The binder covers a patch of the molybdopterin synthase sulfur carrier subunit (Terrabacteria group) where an acidic loop runs into a short, leucine-bearing helix, next to strands with hydrophobic side chains. The binder is an antibody Fv, made of a heavy and a light variable domain.

Target sequence: MATIRIPTPMRRYTNGERLITVTAGTLAAAIADLDRRFPGVRERLLDGEGQLHRFVSVFVGEEDVRLLQGLETPVDEQTEISIIPAMAGGGH

Starting design: VH: EVQLVESGGGLVQPGGSLRLSCAASGFSISRYAMHWVRQAPGKGLEWVASISGGGSITYYADSVKGRFTISADTSKNTAYLQMNSLRAEDTAVYYCARYSLRRRRGVVIMGAYWGQGTLVTVSS VL: DIQMTQSPSSLSASVGDRVTITCRASQDILNRLAWYQQKPGKAPKLLIYSATSLASGVPSRFSGSRSGTDFTLTISSLQPEDFATYYCQQFGDSGYIHTFGQGTKVEIK

Predicted complex (target, then binder):
């Protein structure tokens, strides 16, 4: 089982939970498992074409998946996944 | 101590093929994405291709799609760029690079490492 | 595909001048942009990442900023070693392509 760290702005979609244990495998599988338990969370992470929203950064361990394998990035047991959303009104 | 060394450049006729190598040391290429970036003489940098750590996902610039193949051999810790159907506009210095964005204790740091390049000249 | 429009293509400046270089992204890339310095015959060197963060070992006279899709590299007081060509590179494309700007050559006046 891997762990997803839920950022404060998204905790309304996970019933206040900060850490959610999910299926290991790929990042895509982890997101699917998260959405199965908290319906609606997928739409906060993925766009209508099934890719990561540009306003979301995801780190598997310490590395940004946009510079790895994206949604196909391997997620092992004991791996921590961190979700870092951008706030509306970005820029300085 | 991260080091990248490109090789395999040279003179080739249009329509020909070359394979470039990027030998890595100080890290395992199985854990990092690897990239090829080229620079034509007197021109700017152009991203060419990327391969994910583990080698299962590849990305290409439109200008090389269908002609170039990026690959990796983790047992040799070496990335490759197979270049087929070469054209005069492919003449460039080819760099391999490792760049990644890491987050640790809320701090984001980019690492970027480049080789010194290998020259490919496509000329009749 | 995301295009990066970098300007100017070249500029002339004197030691001590404030130099400003811009890149504009064709789509919103948030802060997913880096700046590089390249000297003749050498590989690029990372200066700025995440639009505003100074890379390790880079002098504090270099800074980066973002306003929407407009990105700026500033050299607050140009030094002799800063005469080089500068490039931006974006990492925000959903297709994971990594486009560079066309470059800005900074020359001694």
């Amino acid at each position: 089982m891997a762990t997803i760290r839920i950022p404060t702005p998204m905790r309304r979609y996970t019933n206040g939970e900060r850490l959610i244990t999910v299926t290991a495998g790929t990042l895509a599988a982890a997101i699917a498992d998260l959405d199965r338990r908290f319906p609606g969370v997928r739409e906060r992470l993925l766009d209508g074409e099934g890719q990561l929203h540009r306003f979301v950064s995801v780190f598997v361990g310490e590395e940004d998946v946009r510079l790895l394998q994206g949604l196909e990035t391997p997620v092992d047991e004991q791996t921590e996944i961190s979700i870092i959303p951008a706030m509306a009104g970005g820029g300085h | 101590e991260v080091q990248l060394v490109e090789s395999g450049g040279g003179l080739v006729q249009p329509g020909g093929s070359l394979r470039l190598s990027c030998a890595a040391s100080g890290f395992s290429i199985s854990r990092y994405a690897m990239h090829w970036v080229r620079q034509a003489p007197g021109k700017g940098l152009e991203w060419v291709a990327s391969i994910s750590g583990g080698g299962s996902i590849t990305y290409y610039a439109d200008s090389v799609k269908g002609r170039f193949t990026i690959s990796a051999d983790t047992s040799k810790n070496t990335a490759y760029l197979q270049m087929n159907s070469l054209r005069a506009e492919d003449t460039a210095v080819y760099y391999c690079a490792r760049y990644s964005l890491r987050r640790r204790r809320g701090v984001v740091i980019m690492g970027a490492y480049w080789g010194q390049g290998t020259l490919v000249t496509v000329s009749s | 595909d995301i295009q990066m429009t970098q300007s100017p293509s070249s500029l002339s400046a004197s030691v001590g001048d404030r130099v400003t270089i811009t890149c504009r992204a064709s789509q919103d890339i948030l802060n997913r942009l880096a700046w590089y310095q390249q000297k003749p015959g050498k590989a690029p060197k990372l200066l700025i990442y995440s639009a505003t963060s100074l890379a390790s070992g880079v002098p504090s006279r270099f800074s980066g900023s973002r306003s929407g899709t407009d990105f700026t590299l500033t050299i607050s007081s140009l030094q002799p070693e800063d005469f080089a060509t500068y490039y931006c590179q974006q990492f925000g494309d959903s297709g994971y392509i990594h486009t560079f700007g066309q470059g800005t050559k900074v020359e001694i006046k």

All structures and binding outcomes here come from evaluating computed models, and none is measured. Numbering is sequential along each chain rather than by an antibody scheme, and binder residues are marked heavy or light.

In the starting model, the third heavy loop (CDR-H3) lies along target E62, E63 and D64, while the first light loop meets target R54 through S57. Both chains touch the helix, target V65 through Q69. Each variant is built on the best design so far, called the current lead.

## Variant 1: heavy 52, 99 and 104

In the presence of heavy S52->N, Y99->Q and R104->P, predicted binding appears diminished. In the lead, heavy S52 rests against target Q69, heavy Y99 grazes target L67, and heavy R104 lies against target E62. The variant cannot be placed reliably, so its contacts are unknown. Proline removes a positive charge beside an acid and restricts the backbone, but any of the mutations could be responsible.

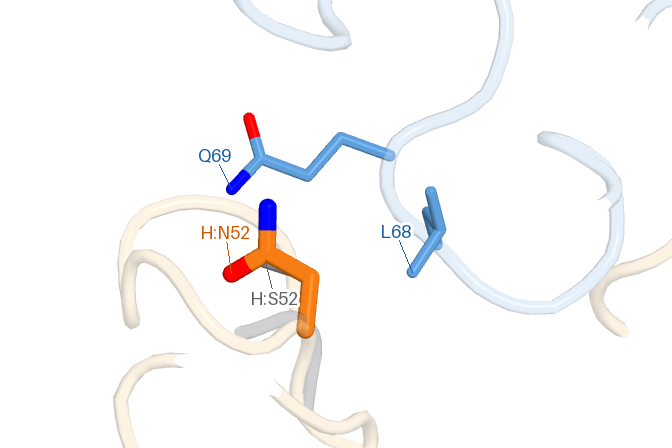
Heavy S52->N is laid onto the earlier pose near target L68 and Q69, with the old side chain gray, the new one orange and target residues blue. The close-ups each come from a single predicted structure, whose polar contacts are dashed; the text goes by what most predictions agree on, which may be fewer bonds.

## Variant 2: light 52 and 94

Against the current lead, light T52->L with S94->T likely ties on predicted binding. Light position 52 has no lasting contact with either side chain, and light 94 only brushes target Q51 as serine or threonine. These peripheral changes seem to matter little, and neither is kept.

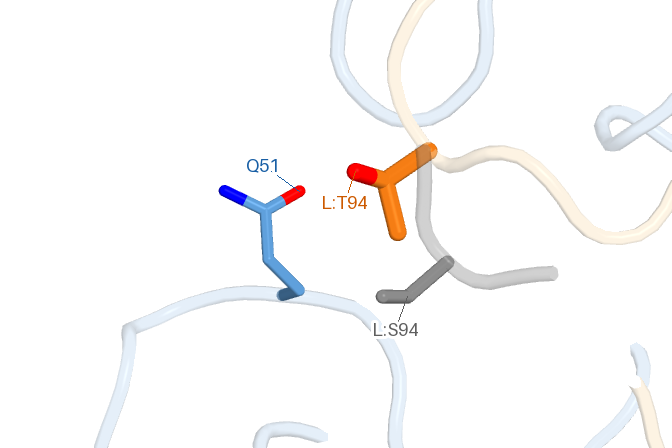
Light S94->T is shown beside target Q51.

## Variant 3: heavy 103

The heavy R103->G variant is predicted to bind less tightly than the current lead. The arginine lies across target F59 and I84, and its backbone hydrogen-bonds to that of target E62. With glycine, no dependable pose emerges. Losing the side chain probably uncovers the hydrophobic patch, and the added flexibility may unsettle the backbone pairing.

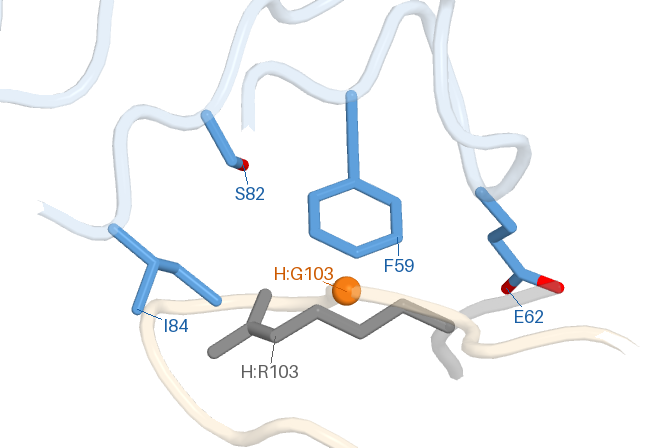
Heavy R103->G is shown with target F59, E62, S82 and I84.

## Variant 4: heavy 99 and light 28

With heavy Y99->S and light D28->A, the modelled grip on the target loosens. The original residues only skim target L67 and R54, respectively, and the variant's placement is uncertain. Such faint contacts do not explain the loss, and the two effects cannot be separated.

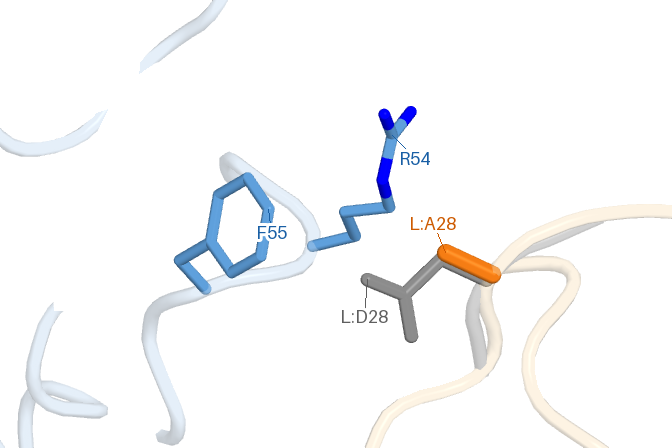
Light D28->A is laid onto the earlier pose near target R54 and F55.

## Variant 5: heavy 52 and light 96

According to the prediction, heavy S52->G with light Y96->E makes the binder worse at holding the target. In the lead, heavy S52 touches target Q69, and light Y96 sits against target R66 and G70. Glutamate could in principle pair with that arginine, but there is no trustworthy pose to show it. The cost may lie in the missing ring, a more flexible heavy loop, or both.

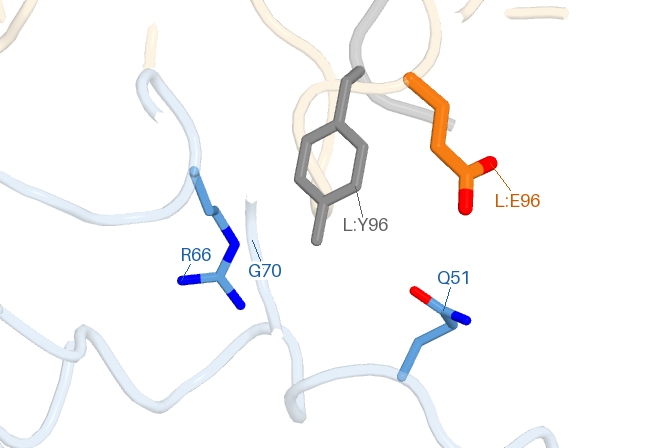
Light Y96->E is shown with target Q51, R66 and G70.

## Variant 6: light 32

Predicted binding by the light R32->L variant trails that of the current lead. Light R32 presses against target R66, an apparently awkward meeting of like charges. However, it also hydrogen-bonds to target S57 and to the backbone of target R54 and V56. A leucine side chain cannot make those bonds, and the variant finds no settled position. The bonds probably outweigh the repulsion.

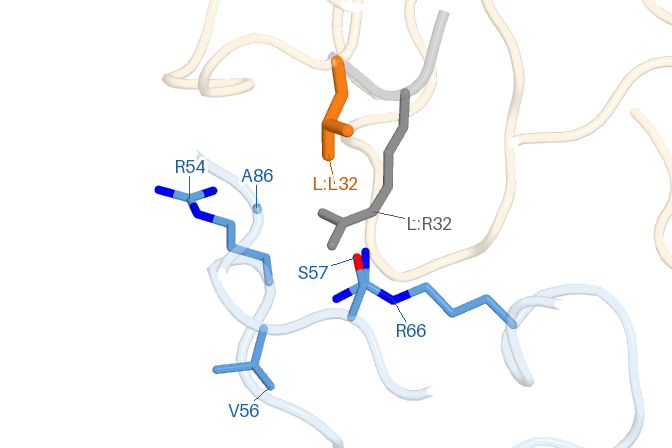
Light R32->L is shown with target R54, V56, S57 and R66.

## Variant 7: heavy 29, 32 and 56

In the presence of heavy I29->L, Y32->R and S56->T, predicted binding appears enhanced. Where heavy Y32 leans on target E63, the arginine forms a salt bridge with it and reaches target L68. Heavy 29 and 56 make no stable contact before or after.

The whole binder also shifts. Heavy R98 gains a salt bridge to target E63, and light Y96 a hydrogen bond to the backbone of target G70. Heavy I57 leaves target Q69 and E72, and heavy R102 loses its bridge to target E62. No single mutation can take the credit, and all three pass into the new lead.

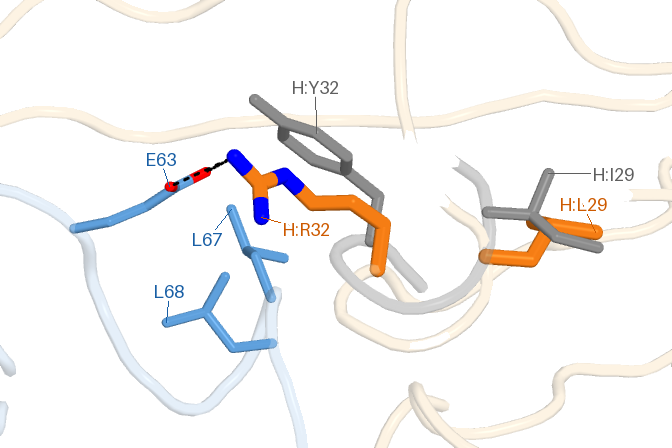
Heavy Y32->R and I29->L are shown near target E63, L67 and L68, with the old binder laid onto the new pose.

## Variant 8: heavy 31 and 53

Against the current lead, heavy R31->L with G53->A likely loses on predicted binding. Heavy R31 grazes target L68, Q69 and P74, whereas leucine grazes only target L68. Heavy 53 trades a backbone hydrogen bond with target L68 for contact with target Q69, and the bridge from heavy R98 to target E63 disappears. The added methyl may hinder a close backbone approach, though the lost charge could also matter.

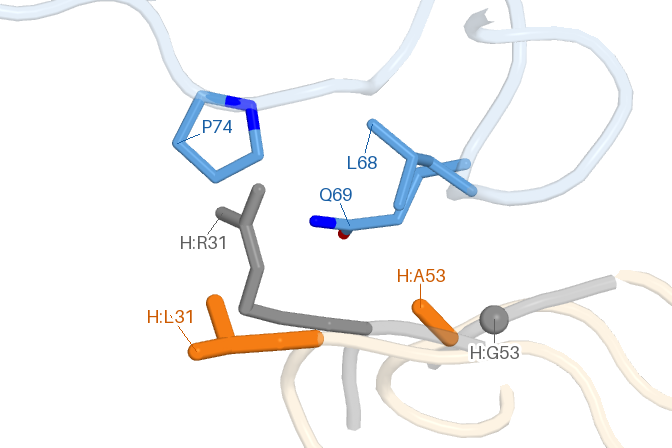
Heavy G53->A and R31->L are shown with target L68, Q69 and P74.

## Variant 9: heavy 53 and 54, light 94

The complex carrying heavy G53->S, heavy G54->S and light S94->D is predicted to be far less tight than the current lead's. In the lead, heavy G53 pairs with the backbone of target L68, heavy G54 skims target Q69, and light S94 skims target R66. The variant's contacts cannot be read reliably. Crowding at the helix would fit both replacements of heavy G53, but neither is tested alone.

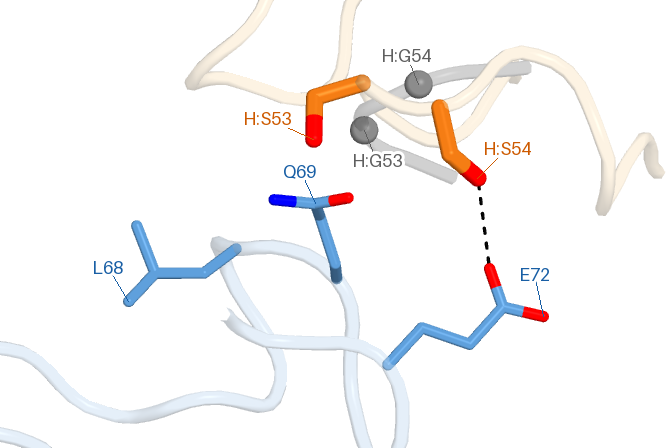
Heavy G53->S and G54->S are shown with target L68, Q69 and E72.

## Variant 10: heavy 111

The computed grip of the heavy G111->S variant neither tightens nor loosens. Neither residue keeps in contact with the target. Elsewhere, heavy R102 regains its salt bridge to target E62, so an extra charge pair need not bring a net gain. The lead is unchanged.

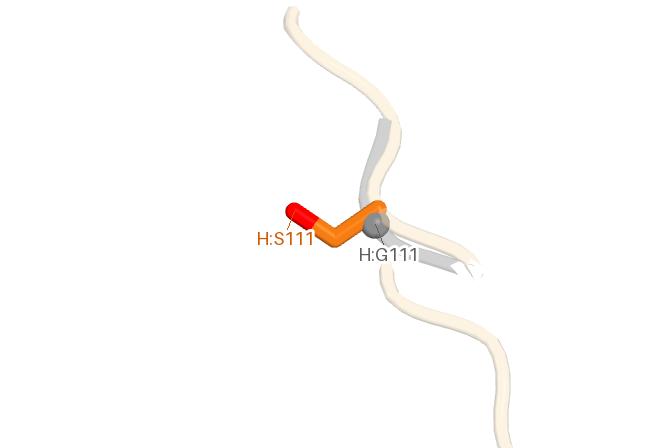
Heavy G111->S is shown with no target residue close enough to draw.

## Variant 11: heavy 99 and light 27

According to the prediction, heavy Y99->K with light Q27->Y makes the binder much worse at holding the target. In this lead, heavy Y99 sits against target L67 and light Q27 hydrogen-bonds to target R54. The variant has no convincing docked position. A charge beside leucine is plausibly costly, but disturbing the light chain's hydrogen bond could contribute.

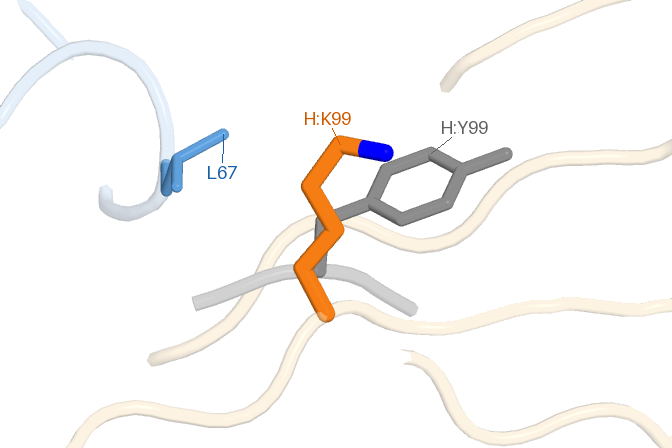
Heavy Y99->K is laid onto the earlier pose beside target L67.

## Variant 12: heavy 59 and 98

Predicted binding by the variant with heavy Y59->F and R98->L surpasses that of the current lead. Heavy 59 has no persistent target contact in either form, and heavy 98 gives up its salt bridge to target E63 with nothing in its place. The contacts do not explain the gain. Better packing within the antibody is one untested possibility. Both mutations are carried forward.

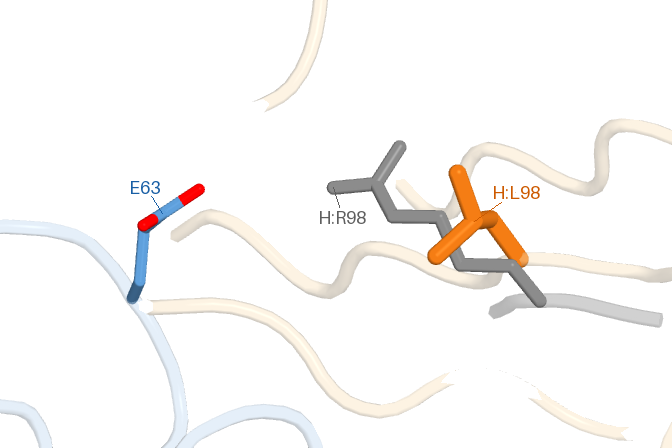
Heavy R98->L is shown with target E63.

## Variant 13: heavy 101 and 103, light 27

In the presence of heavy L101->M, heavy R103->H and light Q27->E, predicted binding appears diminished. Heavy M101 keeps the packing and backbone bond with target D64. Heavy H103 still covers target F59 and I84 and pairs with the backbone of target E62. Light 27 even turns its hydrogen bond with target R54 into a salt bridge. These contacts leave the loss unexplained, although a less positive binder may suit the acidic loop less well.

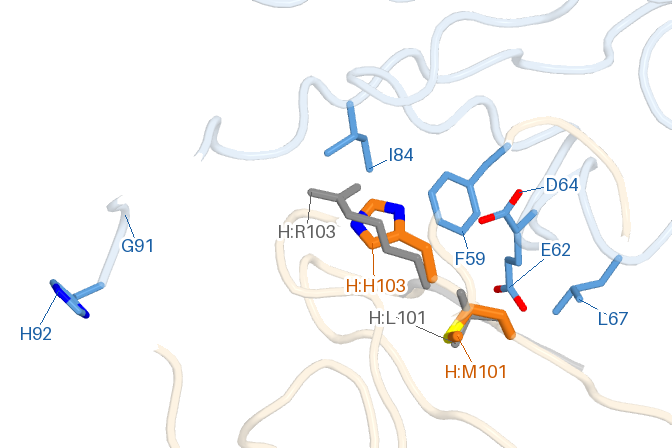
Heavy L101->M and R103->H are shown with target residues including F59, E62, D64 and I84.

## Variant 14: heavy 99

Against the current lead, heavy Y99->M likely loses on predicted binding. Tyrosine rests on target L67, while methionine finds no regular partner and the binder shifts. Heavy A33 now touches target L67 instead of bonding to its backbone. Heavy G53 exchanges its hydrogen bond to target L68 for bonds to target L67 and Q69, and heavy L101 loses its backbone pairing with target D64. This isolated mutation suggests that the ring helps keep the loops aligned, consistent with the losses in variants carrying glutamine, serine or lysine here.

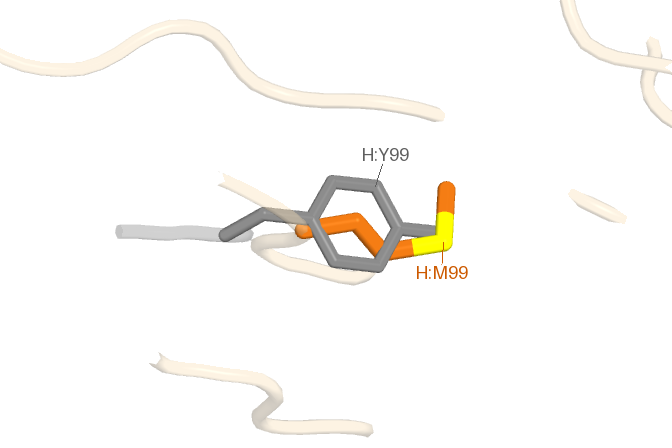
Heavy Y99->M is shown with the old binder laid onto the new pose and no target residue close enough to draw.

## Variant 15: heavy 100, light 92 and 94

The complex carrying heavy S100->F, light G92->L and light S94->G is expected to be far less tight than the current lead's. Heavy 100 merely brushes target L67 either way. Light 92 goes from grazing target R54 to resting on target R54 and F55, while light 94 stays near target R66 but leaves target L52.

Meanwhile, heavy R102 stops packing against target E63, light Q27 loses its hydrogen bond to target R54, and light Y96 loses its bond to the backbone of target L68. Added bulk may gain local contact at the expense of the wider fit.

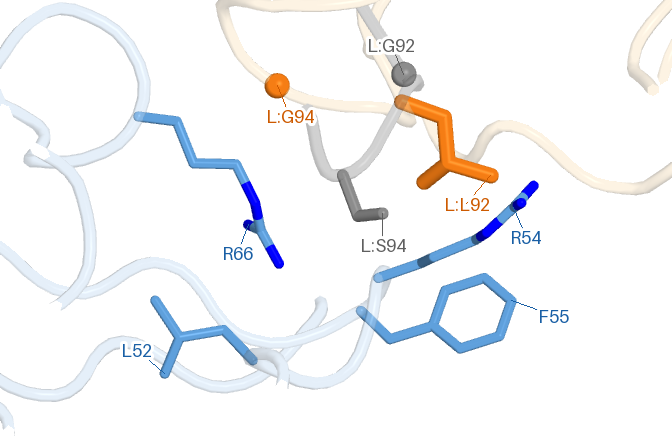
Light G92->L and S94->G are shown with target L52, R54, F55 and R66.

## Variant 16: heavy 32

With heavy R32->Y, the predicted grip on the target tightens. The restored tyrosine replaces the salt bridge to target E63 with a hydrogen bond and lies against both target E63 and L68. Its ring and hydroxyl seem to suit this mixed surface better, and it is kept. The gain in variant 7 may therefore have come from the accompanying mutations, although the background has since changed.

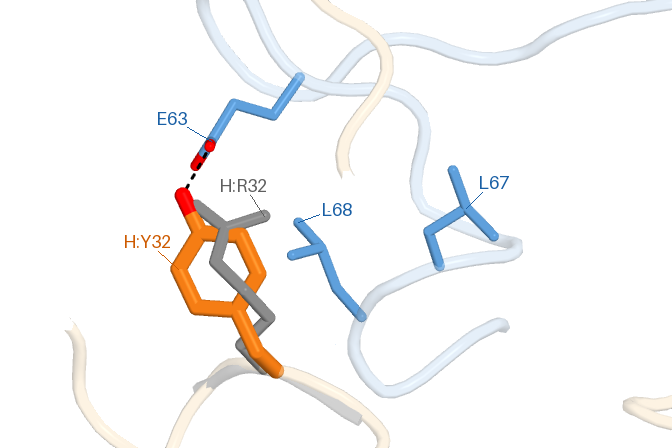
Heavy R32->Y is shown with target E63, L67 and L68.

## The final design and what the target favors

Variant 16 is the best overall and is predicted to bind far better than the starting design.

Final design: VH: EVQLVESGGGLVQPGGSLRLSCAASGFSLSRYAMHWVRQAPGKGLEWVASISGGGTITFYADSVKGRFTISADTSKNTAYLQMNSLRAEDTAVYYCALYSLRRRRGVVIMGAYWGQGTLVTVSS VL: DIQMTQSPSSLSASVGDRVTITCRASQDILNRLAWYQQKPGKAPKLLIYSATSLASGVPSRFSGSRSGTDFTLTISSLQPEDFATYYCQQFGDSGYIHTFGQGTKVEIK

It retains heavy I29->L, S56->T, Y59->F and R98->L. None of the new side chains steadily touches the target, so any benefit from them is probably indirect, through the shape and placement of the loops.

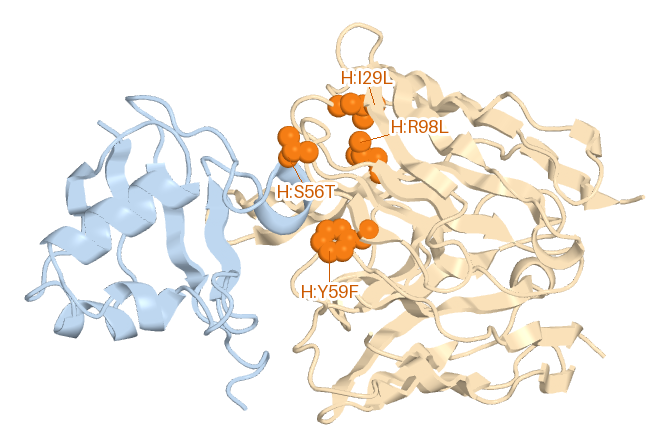
The whole final complex is shown with the target pale blue, the binder pale orange and the side chains that differ from the start as orange spheres.

At the acidic loop, the predictions favor arginines supported by backbone pairing. Heavy R31 and R102 form salt bridges with target E63, and heavy R104 with target E62. Heavy L101 and R103 pair with the backbone of target D64 and E62, and the long side chain of heavy R103 covers target F59 and I84.

At the helix, they favor tyrosines: heavy Y32 against target E63 and L68, heavy Y99 on target L67, and light Y96 bonding to the backbone of target L68 and G70. Small residues appear to suit heavy A33 and G53, whose backbones bond to the helix. Nearby, light L30 supplies a hydrophobic contact with target F55 and A86, and light R32 supplies hydrogen bonds to target R54, V56 and S57.

The predictions argue most directly against removing the side chain of heavy R103, the ring of heavy Y99 or the polar tip of light R32. Combined mutations also caution against enlarging heavy G53, heavy S100 or light G92, and against an acid at light 96. Salt bridges alone are a poor guide, since two of the predicted improvements each give one up.